How does a small protein grip a surface where oily aromatic rings lie right beside negatively charged carboxylates? The rings favor burial, while the charges need water or a polar partner. That is the problem posed by this site on a DUF4274 domain-containing protein from Clostridium.

Here is the target sequence: MDDNYQWIRELLYDDISKLEEKINKINDPIALHIIACKYNWDDGFNIPKLIIENKNCDLGTASMIFYDADGYAFLNGNNEDESANLKEWFSFLSYLYGKIFNGEFVSKSIQYTPELTKVQIYKLKKVNPSIPGILLNGVVGIKVNEVGFGCN

And here is our starting minibinder, 71 residues long: MARPSMRQLRPLAEEFLDEAAESEPDDPDIFDNGRRRLIEEMNARGDPISDFLAYILILFALREYLQERDA

In silico complex, binder last:
């Protein structure tokens, strides 16, 4: 990690409630991206929601969060099970998808490329032609690929 | 220690579901067997996951398995 971002390591090791308090105060899109990249999804959807609601959250970060939360399952129509176990997940993905669809991310400087095959992209487009192209082909931007963080 | 995302854990969930289905294809407990294996593996790695997250991941693996079987 760049020395300018070493403080994120300490923040990520803190109690989850302290992280929740600090997300709203972060103004740096790259910091938000690194936090999202290192996030432990066993901790639920509250921190990811705070990240995407931060006005400085980048479109590339939003796309990464979408796929890290298994947005492929959302796009592939696996959403018809109405069990309570899936409601929180579906609510989060629907909310994030809507923000991306409606162009709500002003910051658009961070690169993210979904791990989708051409066959997967073709099938998704066939079922739902309205999927934003950036969720299929990726977001052009700078690579946040600092040593030791694995943000790919 | 990097924490895997749901996307990164899905292939592991698929592996254990496929393993359960292959061993006992007519077993009504394929879902539960796959979920147990995922939890056991993550415990063995020192990176335990919640019952909630394991449930979601194995459910996605099961849906993919059924779609591929019926395709």
């Amino acid at each position: 990690m760049d020395d300018n971002y070493q403080w994120i390591r300490e923040l990520l090791y803190d109690d989850i409630s302290k992280l929740e308090e600090k997300i709203n105060k972060i103004n740096d899109p790259i910091a938000l991206h690194i936090i999202a990249c290192k996030y432990n999804w066993d901790d639920g959807f509250n921190i990811p929601k705070l990240i995407i609601e931060n006005k400085n959250c980048d479109l590339g970060t939003a796309s990464m969060i979408f796929y890290d939360a298994d947005g492929y399952a959302f796009l592939n129509g696996n959403n018809e099970d109405e069990s309570a176990n899936l409601k929180e997940w579906f609510s989060f993905l629907s909310y994030l998808y809507g923000k991306i669809f409606n162009g709500e991310f002003v910051s658009k400087s961070i690169q993210y490329t979904p791990e989708l095959t051409k066959v997967q992209i073709y099938k998704l487009k066939k079922v739902n032609p309205s999927i934003p192209g950036i969720l299929l082909n990726g977001v052009v931007g700078i690579k946040v690929n600092e040593v030791g963080f694995g943000c790919n | 220690m990097a924490r895997p995302s749901m996307r990164q854990l899905r292939p592991l969930a698929e592996e254990f579901l496929d393993e359960a289905a292959e061993s006992e294809p007519d077993d009504p407990d394929i879902f539960d067997n796959g979920r147990r294996r995922l939890i056991e593996e993550m415990n063995a790695r020192g990176d335990p996951i919640s019952d909630f997250l394991a449930y979601i991941l194995i459910l996605f693996a099961l849906r993919e398995y059924l779609q591929e079987r019926d395709a």

Every structure is modelled, and every effect on binding comes from a calculation on the interface, not from an experiment. Each mutant is compared with the best design so far, which we call the parent.

We begin in the binder's third helix with R63->Q. The arginine only grazes target residues N78 to D81 and L86. Predicted affinity holds about level, and the parent stays. Glutamine finds no lasting partner, but there was apparently little to lose.

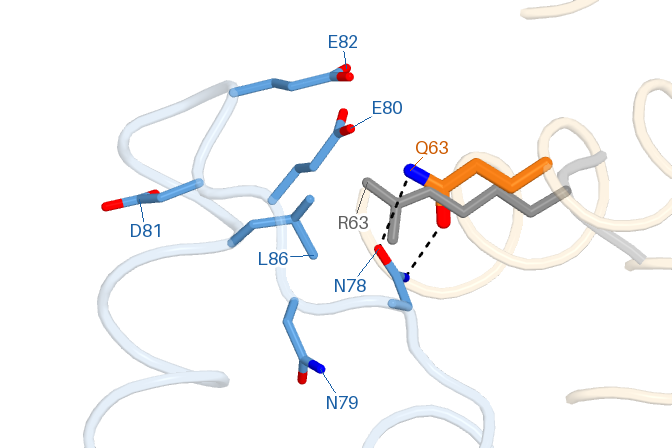
R63->Q near target N78 to E82 and L86, with the old side chain gray, the new one orange and the target's residues blue. Only one of the repeated predictions is pictured each time, with dashes for its possible hydrogen bonds; the description keeps to bonds found in a majority of the models.

One turn back comes F60->L, where the phenylalanine lies against target D70, A73, L86 and W89. This mutant comes out ahead in the prediction and becomes the parent. Leucine keeps the hydrophobic partners L86 and W89, while binder I56 reaches target F45. Perhaps the smaller side chain lets the helix settle more comfortably.

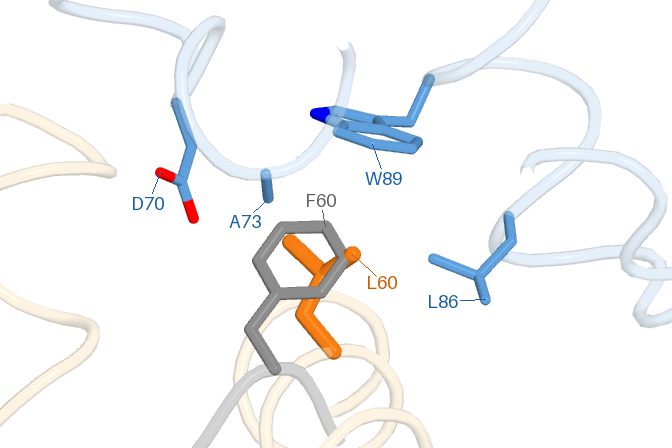
F60->L among target D70, A73, L86 and W89.

On the same helix, take L59->G/Q67->R. The leucine rests on target N85 and L86, and the glutamine skims G77 and N78. The modelled interaction gets stronger, so both mutations carry forward. Glycine gives up most of that packing, while arginine hydrogen-bonds to the backbone of target N76. Either mutation could be responsible.

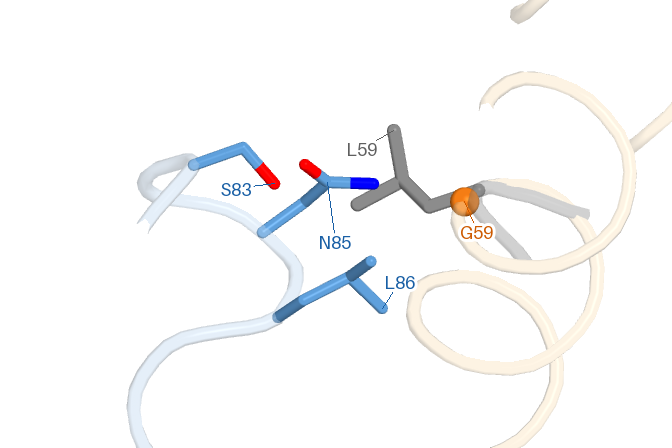
L59->G beside target S83, N85 and L86.

Now to the first helix, with R7->Y/R10->I. Binder R7 touches target E115 and hydrogen-bonds to its backbone and that of D68, while R10 forms a salt bridge with target D70. Predicted affinity falls. Both replacements touch D70 and the D68 bond survives, but the E115 contacts and the salt bridge disappear. This acidic patch probably prefers positive charge.

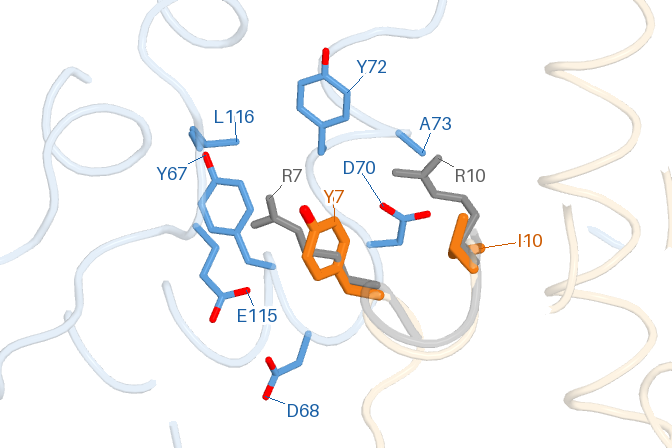
R7->Y/R10->I facing target D68, D70 and E115.

M1->R changes the binder's first residue, which has no settled contact with the target. The mutant outperforms in silico and is our new parent. Yet arginine has no stable partner either, so the contacts do not explain the gain.

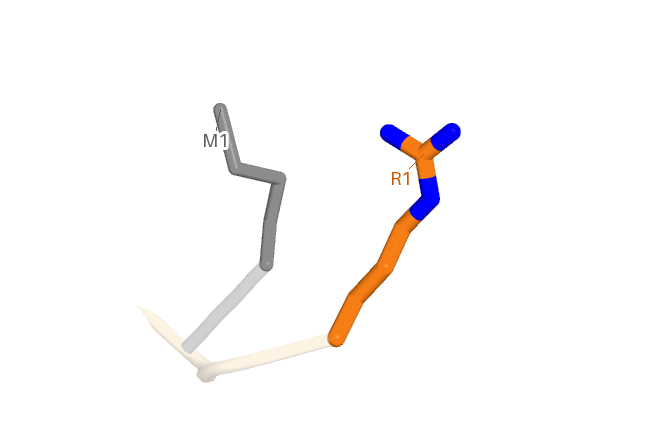
M1->R, with the old binder laid onto the new pose and no target residue close enough to draw.

Next is S5->V/R7->L. The serine, just before the first helix, leans on target D68; the arginine shares a backbone hydrogen bond with D68 and here touches D70. The result is a poorer predicted binder. Valine moves to target W41, and leucine keeps D70 but loses the backbone bond. The segment may have shifted, though we cannot say which mutation moves it.

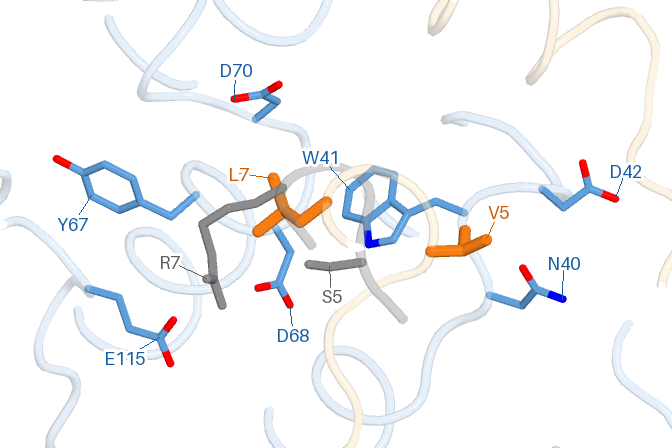
S5->V/R7->L near target W41, D68, D70 and E115.

R3->S/F52->T alters two regions. In the N-terminal loop, R3 hydrogen-bonds to target N40 and pairs with D42; in the third helix, F52 covers target G44 and F45. This one comes out far behind in the prediction. Serine merely touches N40, and threonine holds nothing. Losing a salt bridge and aromatic packing together is the likely cost.

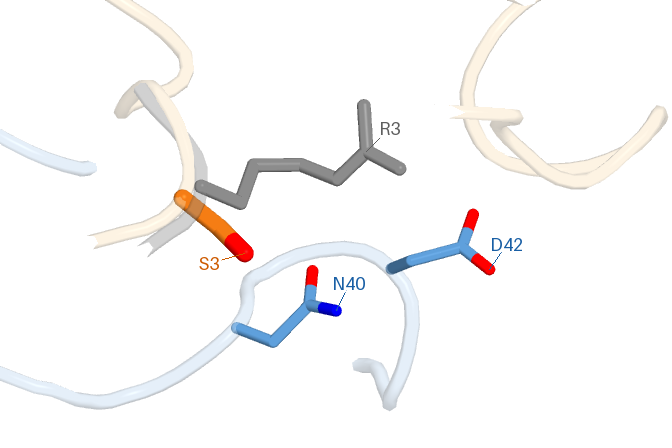
R3->S beside target N40 and D42.

Consider M6->P, at the start of the first helix. Methionine nestles against target W41, F45 and A69, and its backbone hydrogen-bonds to that of D68. Predicted affinity falls steeply. Proline touches W41, D68 and A69 but loses both F45 and the bond, plausibly because it is short and has no amide hydrogen to donate.

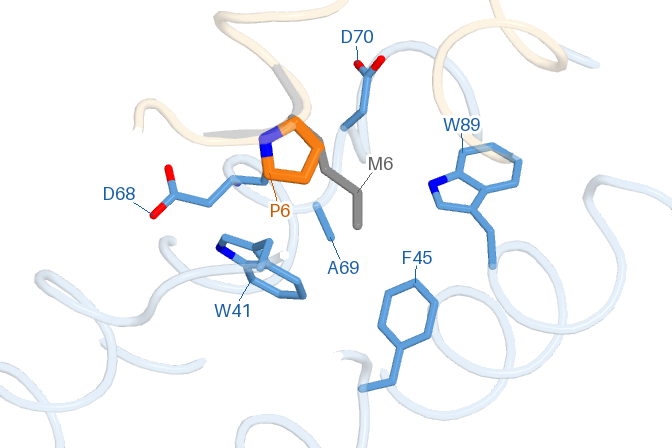
M6->P among target W41, F45, D68 and A69.

In the preceding loop we have P4->L/S5->T. The proline has no regular partner, and the serine touches target D68. Predicted affinity rises, and we keep both. Leucine lies against target N40 and makes a backbone-to-backbone hydrogen bond with W41, while threonine touches W41 and D68. Binder R1 now engages target N40 and D43. Replacing proline frees a backbone amide, which may help the loop dock, although neither mutation is tested alone.

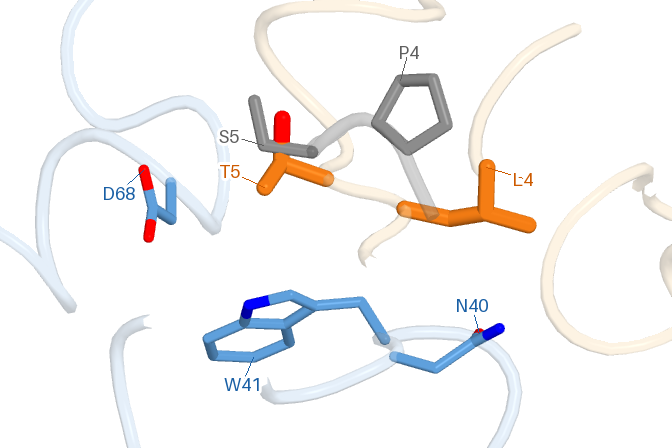
P4->L/S5->T against target N40, W41 and D68.

L4->F then swaps the leucine resting on target N40 for an aromatic ring. The modelled interaction gets weaker. The backbone bond to target W41 remains, but N40 loses this packing and its hydrogen bond with binder R1. The ring seems to fit less well.

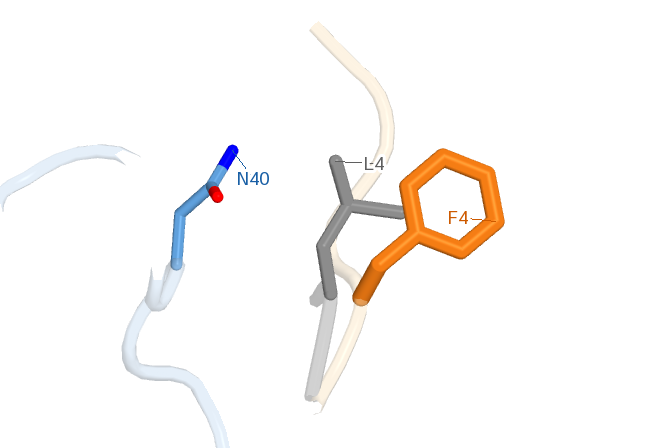
L4->F beside target N40.

Back on the third helix is F52->W/R63->M. Phenylalanine covers target D42, G44 and F45, while arginine touches W89 and bonds to the backbone of A73. The prediction is essentially a tie, leaving the parent in place. Tryptophan keeps the packing and adds a hydrogen bond to target E88; methionine lies against A73, L86 and W89 without the bond. Both may be tolerated, or their effects may cancel.

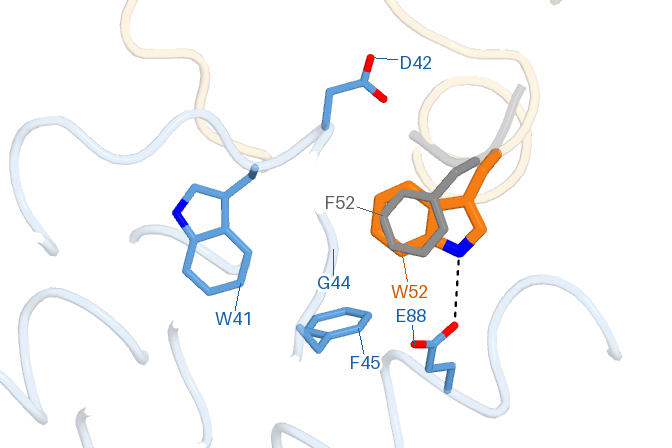
F52->W near target D42, G44, F45 and E88.

With L4->N/R10->Y, we replace the leucine on target N40 and the arginine paired with target D70. The mutant underperforms badly in silico. Asparagine retains only the backbone bond to target W41, and tyrosine hardly reaches D70. Lost packing and lost charge pairing could both contribute.

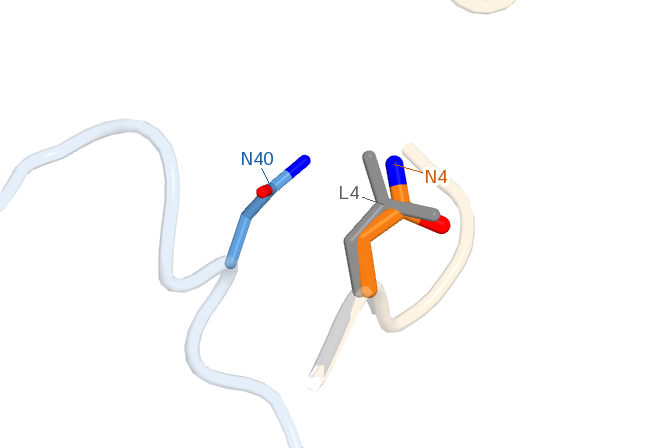
L4->N beside target N40.

A2->P changes a loop residue whose backbone hydrogen-bonds to target N40. Predicted affinity scarcely moves, so the parent stands. Proline makes the same bond, presumably through its carbonyl, which needs no amide hydrogen.

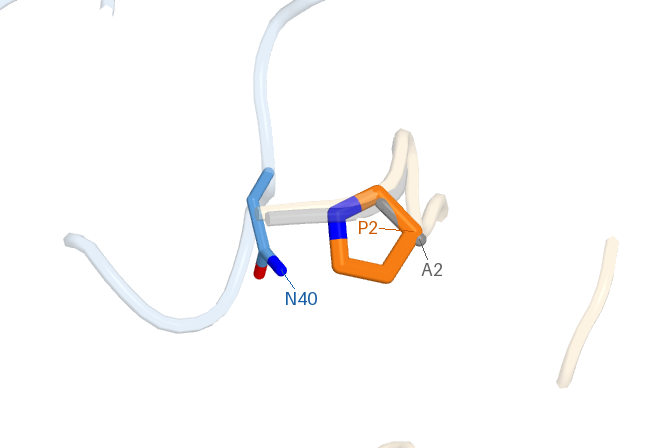
A2->P beside target N40.

M6->W puts a larger side chain where methionine meets target W41, F45 and A69. It is a far poorer predicted binder. The model cannot place it reliably, so we have no new contacts to read; the rigid indole may simply be too bulky.

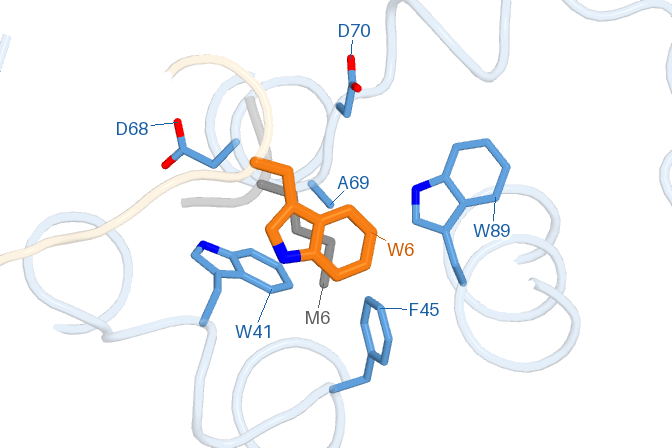
M6->W with target W41, F45, A69 and W89.

Now take R7->H/I49->Q. In this parent, R7 lies along target Y67 and forms salt bridges with D68 and E115, while the loop residue I49 just brushes target D42. The modelled interaction gets much weaker. Histidine keeps the D68 backbone bond and hydrogen-bonds to target D70, but both bridges vanish. Glutamine remains peripheral, so the shorter, mostly neutral histidine is the likelier cause, though it is not isolated.

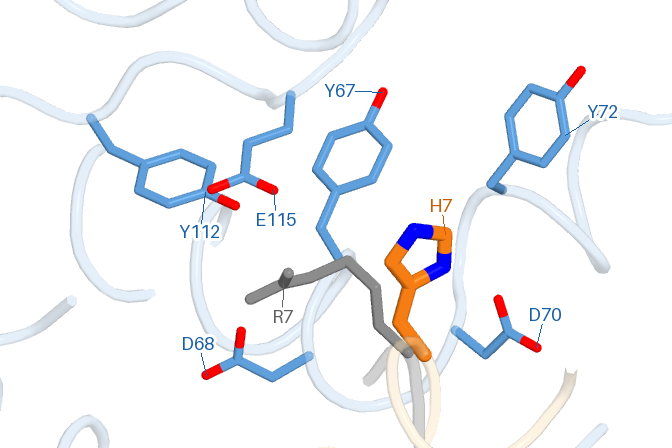
R7->H facing target Y67, D68, D70 and E115.

M6->P also appears in the current parent, with its altered loop, where methionine contacts target W41, F45 and A69 and bonds to the D68 backbone. The mutant lands far behind in the prediction. Proline again loses F45 and that bond, suggesting that the loop's added contacts cannot compensate.

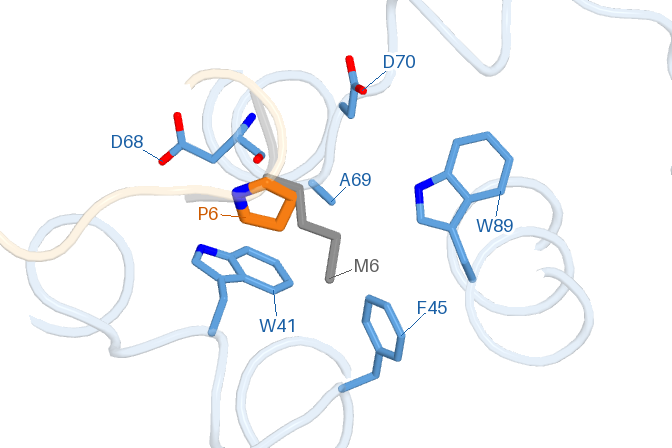
M6->P among target W41, F45, D68 and A69.

The best design therefore carries M1->R/P4->L/S5->T/L59->G/F60->L/Q67->R. It is a far better predicted binder than the start, and its interface is modelled with confidence.

Its sequence is: RARLTMRQLRPLAEEFLDEAAESEPDDPDIFDNGRRRLIEEMNARGDPISDFLAYILIGLALREYLRERDA

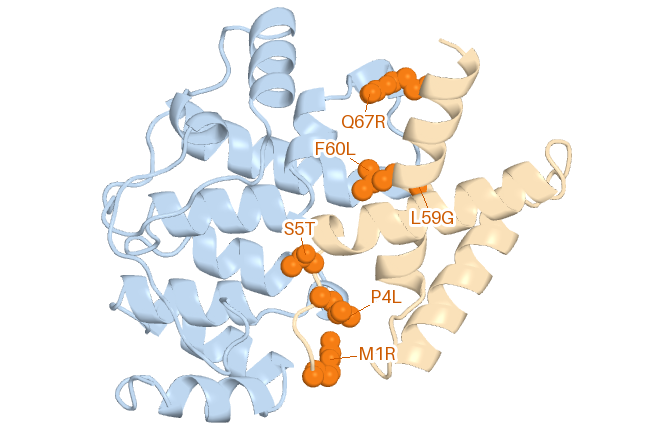
The final complex, with the target pale blue, the binder pale orange and side chains that differ from the start as orange spheres.

So what does this target want? The predictions favor a flexible hydrophobic methionine at binder position 6, reaching target W41 and F45 while its backbone bonds to D68. They favor arginines at binder positions 7 and 10, facing the target's acidic D68, E115 and D70. In the binder's N-terminal loop, they favor arginines at 1 and 3, near target D43 and D68, and leucine at 4 with threonine at 5, lying along target N40 and W41.

On the binder's third helix, they favor an aromatic ring at 52, with L53, I56 and a leucine at 60 covering target W41, F45, L86 and W89. Glycine at 59 and arginine at 67 are supported only as a pair, and position 63 appears permissive. By these predictions, avoid proline or tryptophan at 6, phenylalanine at 4 or 60, and combinations that strip the charge from 3, 7 or 10 or the ring from 52.